# Changes to a nanobody against a bacterial peptidase M15A C-terminal domain-containing protein

Target sequence: MTRGTPVSAHLVWEEICCGCHRRGCADGCTGGALDPAVADLFERIRASCSSYLGRDCPIRVSSGVRCPAHNRRVGGAAESAHLEGKALDLLCPEGLSLEIFWAVCGQEAGDGGFGKYHWGAHVDTRTHPPCRRWSVL

Starting nanobody, numbered sequentially along the chain: QVQLVESGGGLVQPGGSLRLSCVDSRSIPFVPHMNWYRQAPGKERELVAALLEYELLYYADSVKGRFTISRDNAKNTVYLQMRDLKPEDTAVYYCNLMNSDSYFPNPWGQGTQVTVSS

Here is the predicted structure of the unmutated complex.
């Protein structure tokens, strides 16, 4: 079993660190750290999805922390919450419809940000301004 | 502004294969979120396949099992290998970066036409 530094009950650091860190980013990226509030948000989403399905529902992170250079490479916004480790992009889990997954993410995000993707969702814990909602469809 | 250039389209019979290429002019290795879209005449653009962080892949249900997205890091190129092509796959195919933080920051390229007909 591969182990990494725990971030939460179901996340280890390697699942959320800057994608460029594992490739030896020339800008000296150390991979960053996830804000505990968004890790808690992830766990609430995962628990809600599991409850809906009546079984354990693993959720994959498709983007976590981004260093400035990596954020630019992937076309991220200059003020992206991913830069501060306050956002996660999540893949819609197997067995759950996209519409249900979006509803769970939006509800659990509360005053935080929520954005729709065709493959999943963005969630973040920024509350200024509160309750940001958008679609990338 | 990032320029992504699509190529490899063409005319093919049903059941045929094509491989599309998307080249990132920035020549930056290991760029996730370089995604393939398509748009048929009179229809909205739709996501076909996505190359995500942590080696994750996504495919639309309509192409799952027939299309494969891949990357050649040495050439900074993302490929869409299309097999068992059907007339409903006829469209202009585009690649682009997509992120949830804001609007599409990158303009769409000209795309590459794929036509599947007998």
């Amino acid at each position: 079993m591969t182990r990494g530094t725990p971030v939460s009950a179901h996340l280890v650091w390697e699942e959320i660190c800057c994608g460029c860190h594992r490739r030896g980013c020339a800008d000296g990226c150390t991979g960053g750290a996830l804000d505990p509030a968004v890790a808690d948000l992830f766990e609430r989403i995962r628990a809600s999805c599991s409850s809906y399905l009546g079984r354990d529902c693993p959720i994959r992170v498709s983007s976590g922390v981004r260093c400035p250079a990596h954020n630019r490479r992937v076309g991220g916004a200059a003020e992206s919450a991913h830069l501060e480790g306050k956002a996660l992009d999540l893949l819609c889990p197997e067995g759950l419809s996209l519409e249900i997954f979006w509803a769970v993410c939006g509800q659990e995000a509360g005053d935080g940000g929520f954005g729709k993707y065709h493959w999943g969702a963005h969630v973040d814990t920024r509350t200024h301004p509160p309750c940001r909602r958008w679609s990338v469809l | 502004q990032v320029q992504l250039v699509e190529s490899g389209g063409g005319l093919v019979q049903p059941g045929g294969s094509l491989r599309l290429s998307c080249v990132d002019s920035r020549s930056i290795p290991f760029v996730p979120h370089m995604n393939w879209y398509r748009q048929a005449p009179g229809k909205e653009r739709e996501l076909v396949a996505a190359l995500l962080e942590y080696e994750l892949l996504y495919y639309a249900d309509s192409v799952k099992g027939r299309f494969t997205i891949s990357r050649d890091n040495a050439k900074n190129t993302v490929y869409l290998q299309m097999r068992d092509l059907k007339p409903e796959d006829t469209a202009v195919y585009y690649c682009n970066l997509m992120n949830s933080d804001s609007y599409f920051p990158n303009p769409w390229g000209q795309g590459t036409q794929v036509t599947v007909s007998s």

All structures and binding effects here were computed from predicted interfaces, and none was measured.

## P32N and L97P

Together, P32N in CDR1 and L97P in CDR3 were predicted to be damaging relative to the starting design, the first template. P32 had rested against target H70 and V74, and L97 against V74. The mutant could not be placed reliably. Losing nonpolar cover for V74 may have mattered, as may removing one proline and introducing another, since proline restricts loop shape.

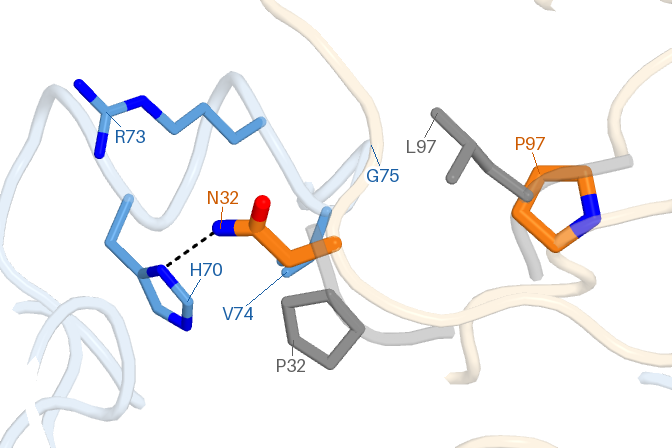
P32N and L97P near target H70, R73 and V74, with old side chains gray, new ones orange and target residues blue. These views use one predicted model apiece and draw its polar contacts as dashes; the text goes by what most predictions agree on, which may be fewer bonds.

## P32L and L56H

This pair was computed to be unfavorable. In CDR1, L32 touched target R73 instead of H70 and V74. In CDR2, H56 kept the leucine's contacts with target R60 and S62, reached L91 and hydrogen-bonded to the V61 backbone. Those gains may have been outweighed by the shift at position 32, but neither change was tested alone.

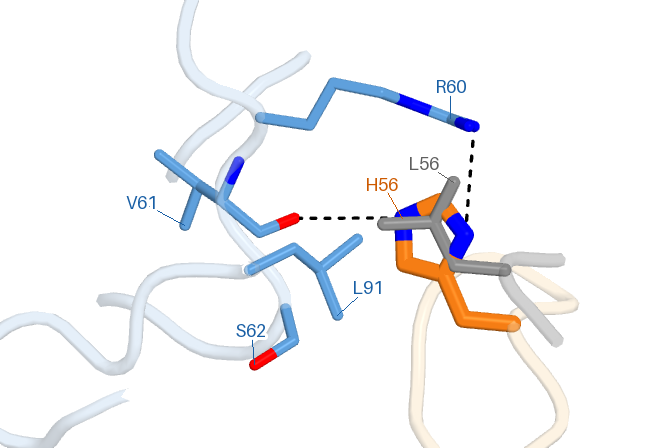
L56H beside target R60, V61, S62 and L91.

## F30Y

The CDR1 change F30Y was predicted to be advantageous, and this mutant became the template. Phenylalanine had leaned on target R23. Tyrosine kept that contact, extended to C20, H70 and R73, and hydrogen-bonded to H70 and R73. Its hydroxyl probably suited these polar helical residues, which offered hydrogen-bond partners that a bare ring could not use. Binder E53 also traded its contacts with target S62 for a hydrogen bond to S63.

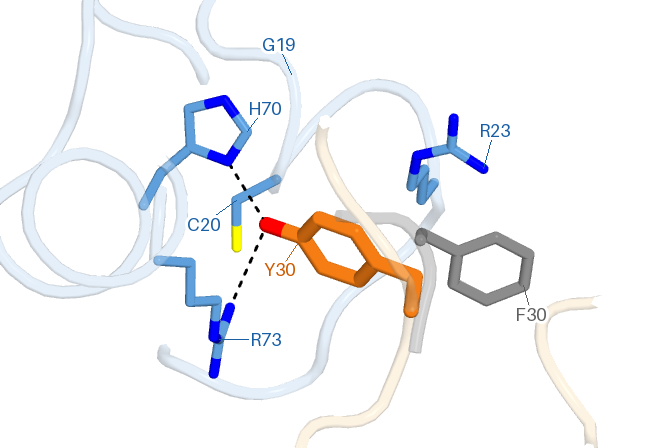
F30Y among target C20, R23, H70 and R73.

## E53Y and Y54N

Changing these CDR2 neighbors was computed to be highly unfavorable. E53 had hydrogen-bonded to target S63 and H70. Y54 had lain against target E15, I16, R22 and V61 to S63, bonding to the backbone of I16, C17 and G64. With no dependable model of the new complex, the loss could not be assigned to either change.

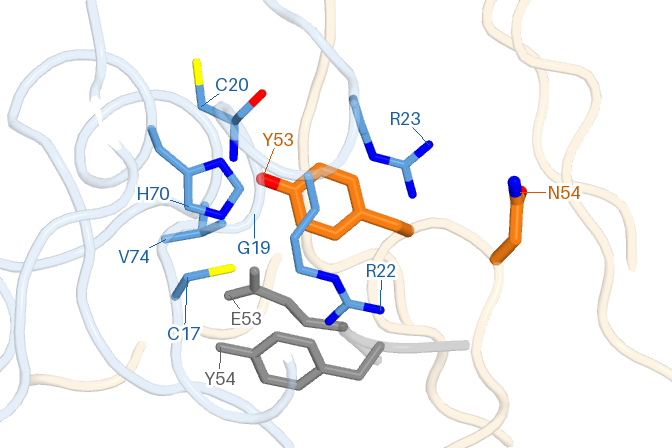
E53Y and Y54N laid onto the template's pose, near target C17, R22, R23 and H70.

## D101I

In CDR3, D101I was predicted to be damaging. The aspartate had formed a salt bridge with target R66, hydrogen-bonded to S80 and touched H82. Isoleucine lost all of these and met target W134 instead. A nonpolar contact was apparently poor compensation for a carboxylate matched to a positive charge.

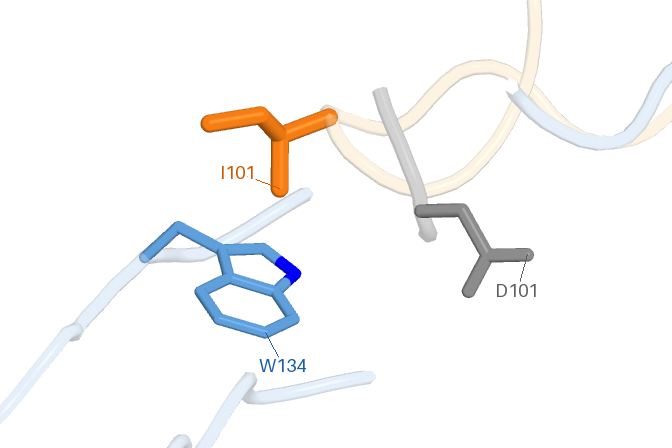
D101I near target W134, with the old binder laid onto the new pose.

## L57T

L57T came out as unfavorable in the calculation, although neither residue at this CDR2 position consistently touched the target. Elsewhere, binder Y30 lost its hydrogen bonds to target H70 and R73, while E53 regained contact with target S62. The effect therefore seemed indirect, perhaps a small shift in how the loops sat.

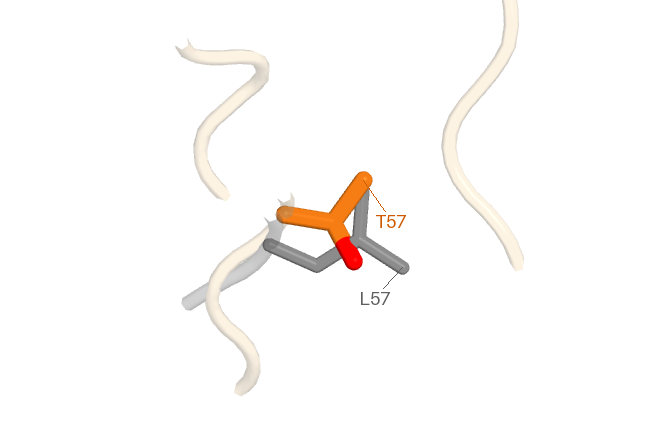
L57T, with no target residue close enough to be drawn.

## V31G and L56I

V31G in CDR1 with L56I in CDR2 was predicted to be severely damaging, leaving the binding geometry uncertain. V31 had made no lasting target contact, whereas L56 had lain against target R60 and S62. Glycine may have loosened CDR1, or isoleucine, which branches closer to the backbone, may have fitted poorly.

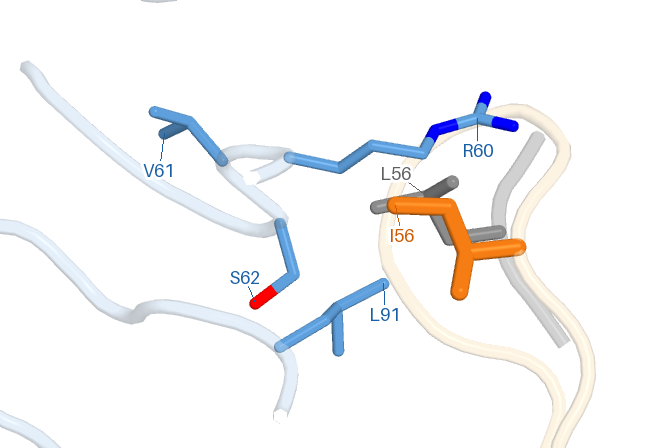
L56I beside target R60, V61, S62 and L91.

## L52F and S100G

The combination of L52F in CDR2 and S100G in CDR3 was computed to be unfavorable. F52 retained the leucine's contacts with target S62 and W119 and added L91. S100 had nestled against target Y117, H122 and W134, hydrogen-bonding to each, whereas G100 made a backbone bond to D89 instead. Binder Y30 also lost its bond to target H70, suggesting a rearrangement that spread across the interface.

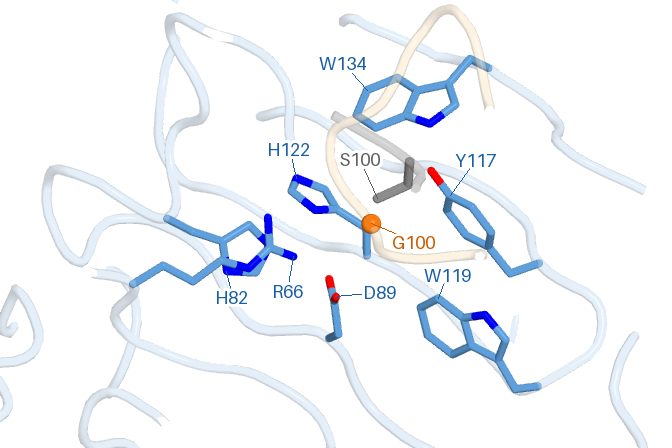
S100G near target D89, Y117, H122 and W134.

## L52K

The prediction for L52K was strongly damaging, with no trustworthy placement of the nanobody. Leucine had sat against target S62 and the ring of W119. Lysine probably brought a charge that was costly to bury there, even with target D89 nearby.

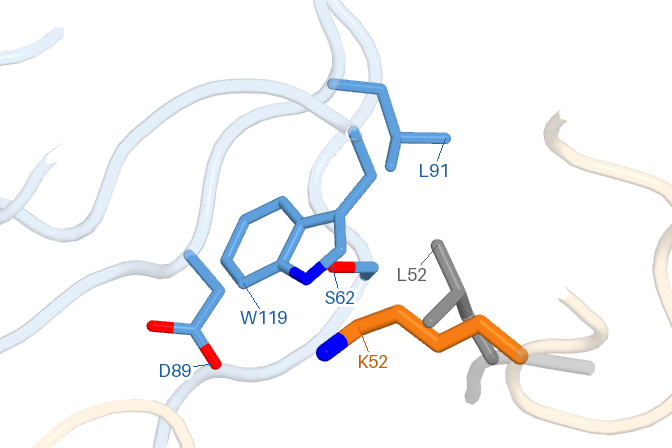
L52K near target S62, D89, L91 and W119.

## S100G

On its own, S100G was predicted to be tolerated, with no clear gain, so the template kept serine. Glycine gave up the side-chain contacts, including hydrogen bonds to target Y117 and H122, but preserved the backbone bonds to Y117 and W134. The main chain thus seemed to do the important work here. This also pointed to L52F, alone or in combination, as the source of the earlier pair's loss.

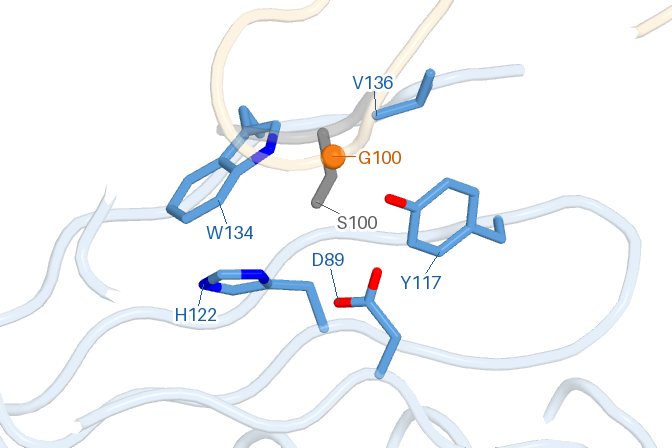
S100G near target Y117, H122 and W134.

## E53Y and L57T

These CDR2 changes were computed to be very unfavorable, and the complex could not be modelled with confidence. L57T alone had cost less, which implicated E53Y in the further decline. A bulky, neutral ring presumably could not reproduce the glutamate's hydrogen bonds to target S63 and H70.

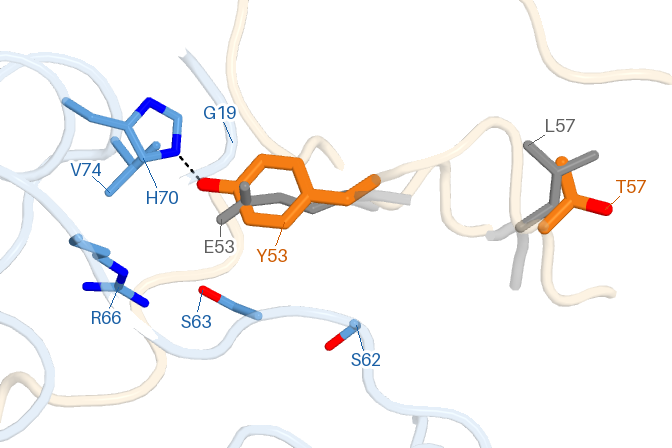
E53Y and L57T, with target S62, S63, R66 and H70.

## Y54D

Y54D was predicted to be heavily damaging and yielded no reliable complex. It removed the tyrosine that had spanned target E15, I16, R22 and V61 to S63. Size need not have been the main problem, because aspartate also brought a negative charge toward target E14 and E15 and could not donate hydrogen bonds to backbone carbonyls.

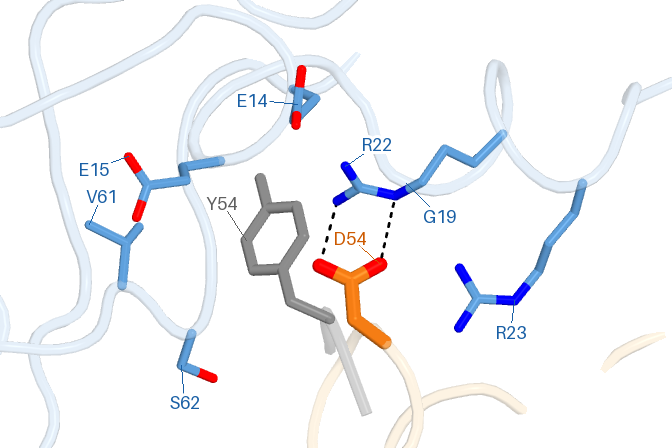
Y54D near target E14, E15, R22 and V61.

## L52S

Serine in place of L52 was computed to be markedly unfavorable, and the nanobody's position became uncertain. Unlike lysine, serine carried no charge, so charge alone could not explain this position's sensitivity. The small polar side chain probably left target W119 without the nonpolar partner that leucine had provided.

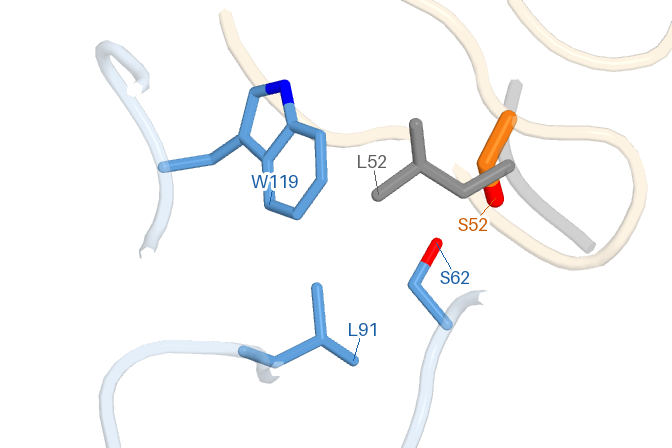
L52S beside target S62, L91 and W119.

## P32Y and L52F

Introducing these aromatic residues was predicted to be severely damaging, with no convincing bound arrangement. In the template, P32 had touched target R73 and V74, and L52 had touched S62 and W119. F52 had still allowed a modelled complex when paired with G100, so crowding by Y32 was a plausible additional cause.

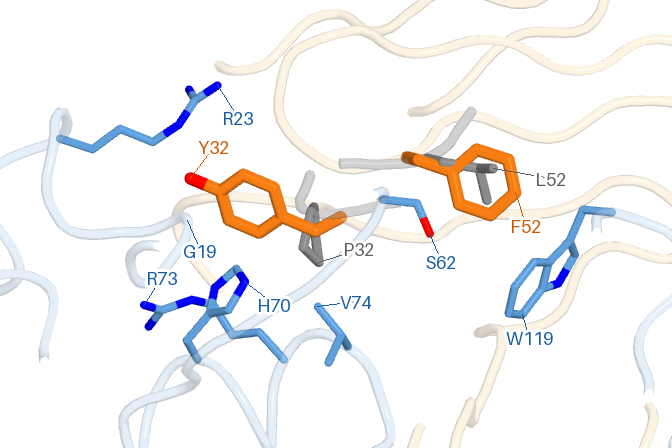
P32Y and L52F, with target S62, H70, R73, V74 and W119.

## L52R

L52R was also computed to be highly unfavorable, and no credible complex emerged. Arginine can stack on tryptophan, but here it did not make up for leucine's contacts with target S62 and W119. Together with lysine and serine, it suggested that the site needed a hydrophobic side chain.

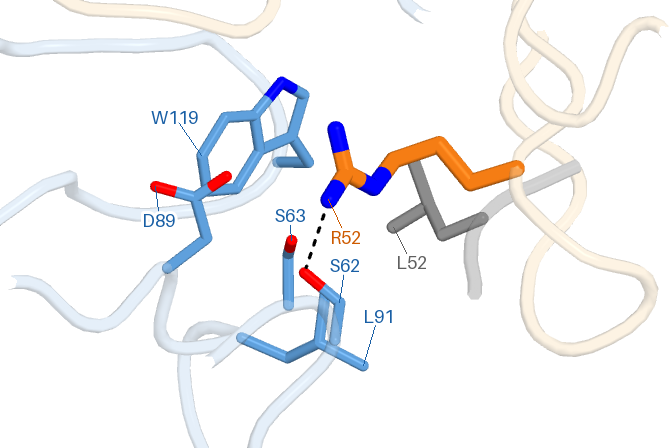
L52R near target S62, D89, L91 and W119.

## Y58M

For Y58M in CDR2, the predicted effect was very damaging, and the docking was unreliable. Tyrosine had lain against target W119, as L52 did. Methionine is hydrophobic but flexible, so the result suggested that this contact depended on a rigid aromatic ring or its hydroxyl.

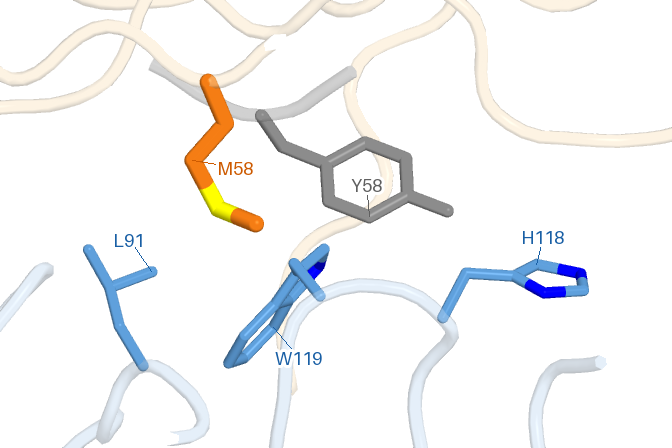
Y58M beside target L91, H118 and W119.

## L52F and Y54N

This CDR2 pair was computed to be unfavorable. F52 again added target L91 to S62 and W119. N54 replaced the tyrosine's broad contacts with a hydrogen bond to the target V61 backbone and a contact with S62. Meanwhile, binder Y58 lost target W119 and binder L56 lost target S62. The larger F52 may have displaced these neighbors, though its effect was not isolated.

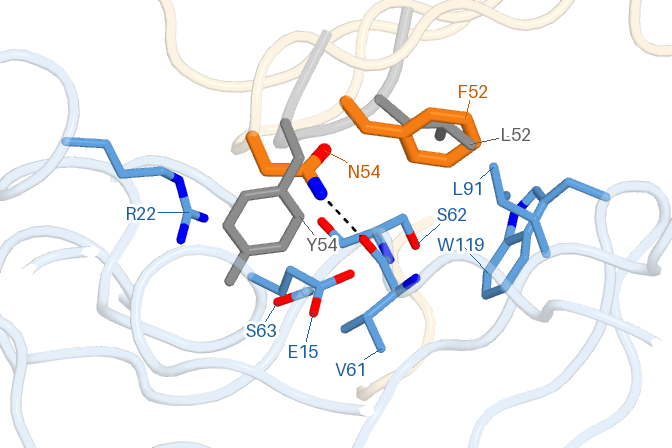
L52F and Y54N, with target E15, V61, S62, L91 and W119.

## Y54N and N99T

Y54N together with N99T in CDR3 was predicted to be advantageous, and both changes entered the template. N54 covered less surface than tyrosine, but it touched target S62 and hydrogen-bonded to R22 and the backbone of E15 and V61. Its neutral amide could both donate and accept hydrogen bonds, which may explain the contrast with aspartate. N99 had rested on target G75 and G76, whereas T99 only grazed these and nearby residues.

Binder E53 gained a salt bridge with target R66, although it also approached the negative D89. Neither change was tested alone, so the credit belonged to the pair.

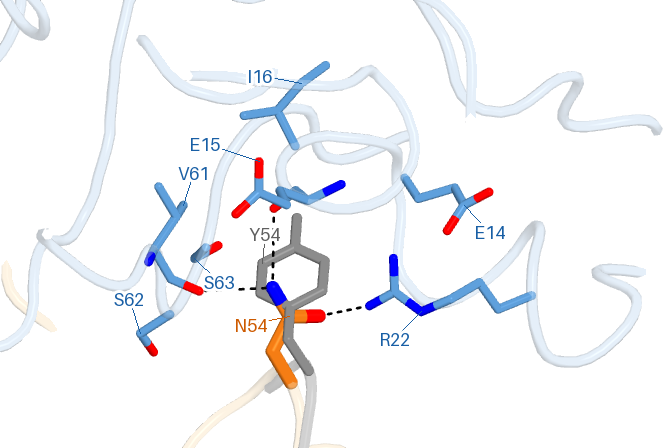
Y54N among target E15, R22, V61 and S62.

## The resulting nanobody

The best design carried F30Y, Y54N and N99T. Its interface was modelled with confidence, and its predicted binding was far better than that of the starting nanobody.

Final sequence: QVQLVESGGGLVQPGGSLRLSCVDSRSIPYVPHMNWYRQAPGKERELVAALLENELLYYADSVKGRFTISRDNAKNTVYLQMRDLKPEDTAVYYCNLMTSDSYFPNPWGQGTQVTVSS

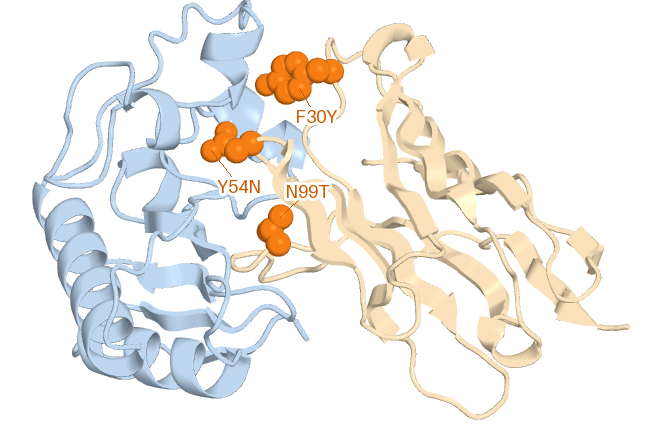
The final complex, with the target pale blue, the binder pale orange and side chains that differ from the start shown as orange spheres.

## What the target wanted from a binder

The predictions favored a nonpolar core with well-matched polar groups around it. Against target W119, they preferred leucine at binder position 52 and tyrosine at 58. Against target R23, H70 and R73, they favored tyrosine at 30, which supplied both a ring and a hydroxyl.

Acidic side chains suited binder positions 53 and 101, where they shared target R66 and hydrogen-bonded to nearby serines. At 54, a neutral hydrogen-bonding residue worked, either tyrosine or, best, asparagine accompanied by T99. At 100, the backbone bonds to target Y117 and W134 appeared to matter more than the side chain.

The predictions argued against polar or charged residues at 52, aspartate at 54, methionine at 58, isoleucine at 101 and replacing L57 with threonine, despite its lack of direct contact. Mutants carrying F52 or Y53, or replacing V31, P32, L56 or L97, also fared worse, but those changes were only seen in pairs, so the case for avoiding each was less certain.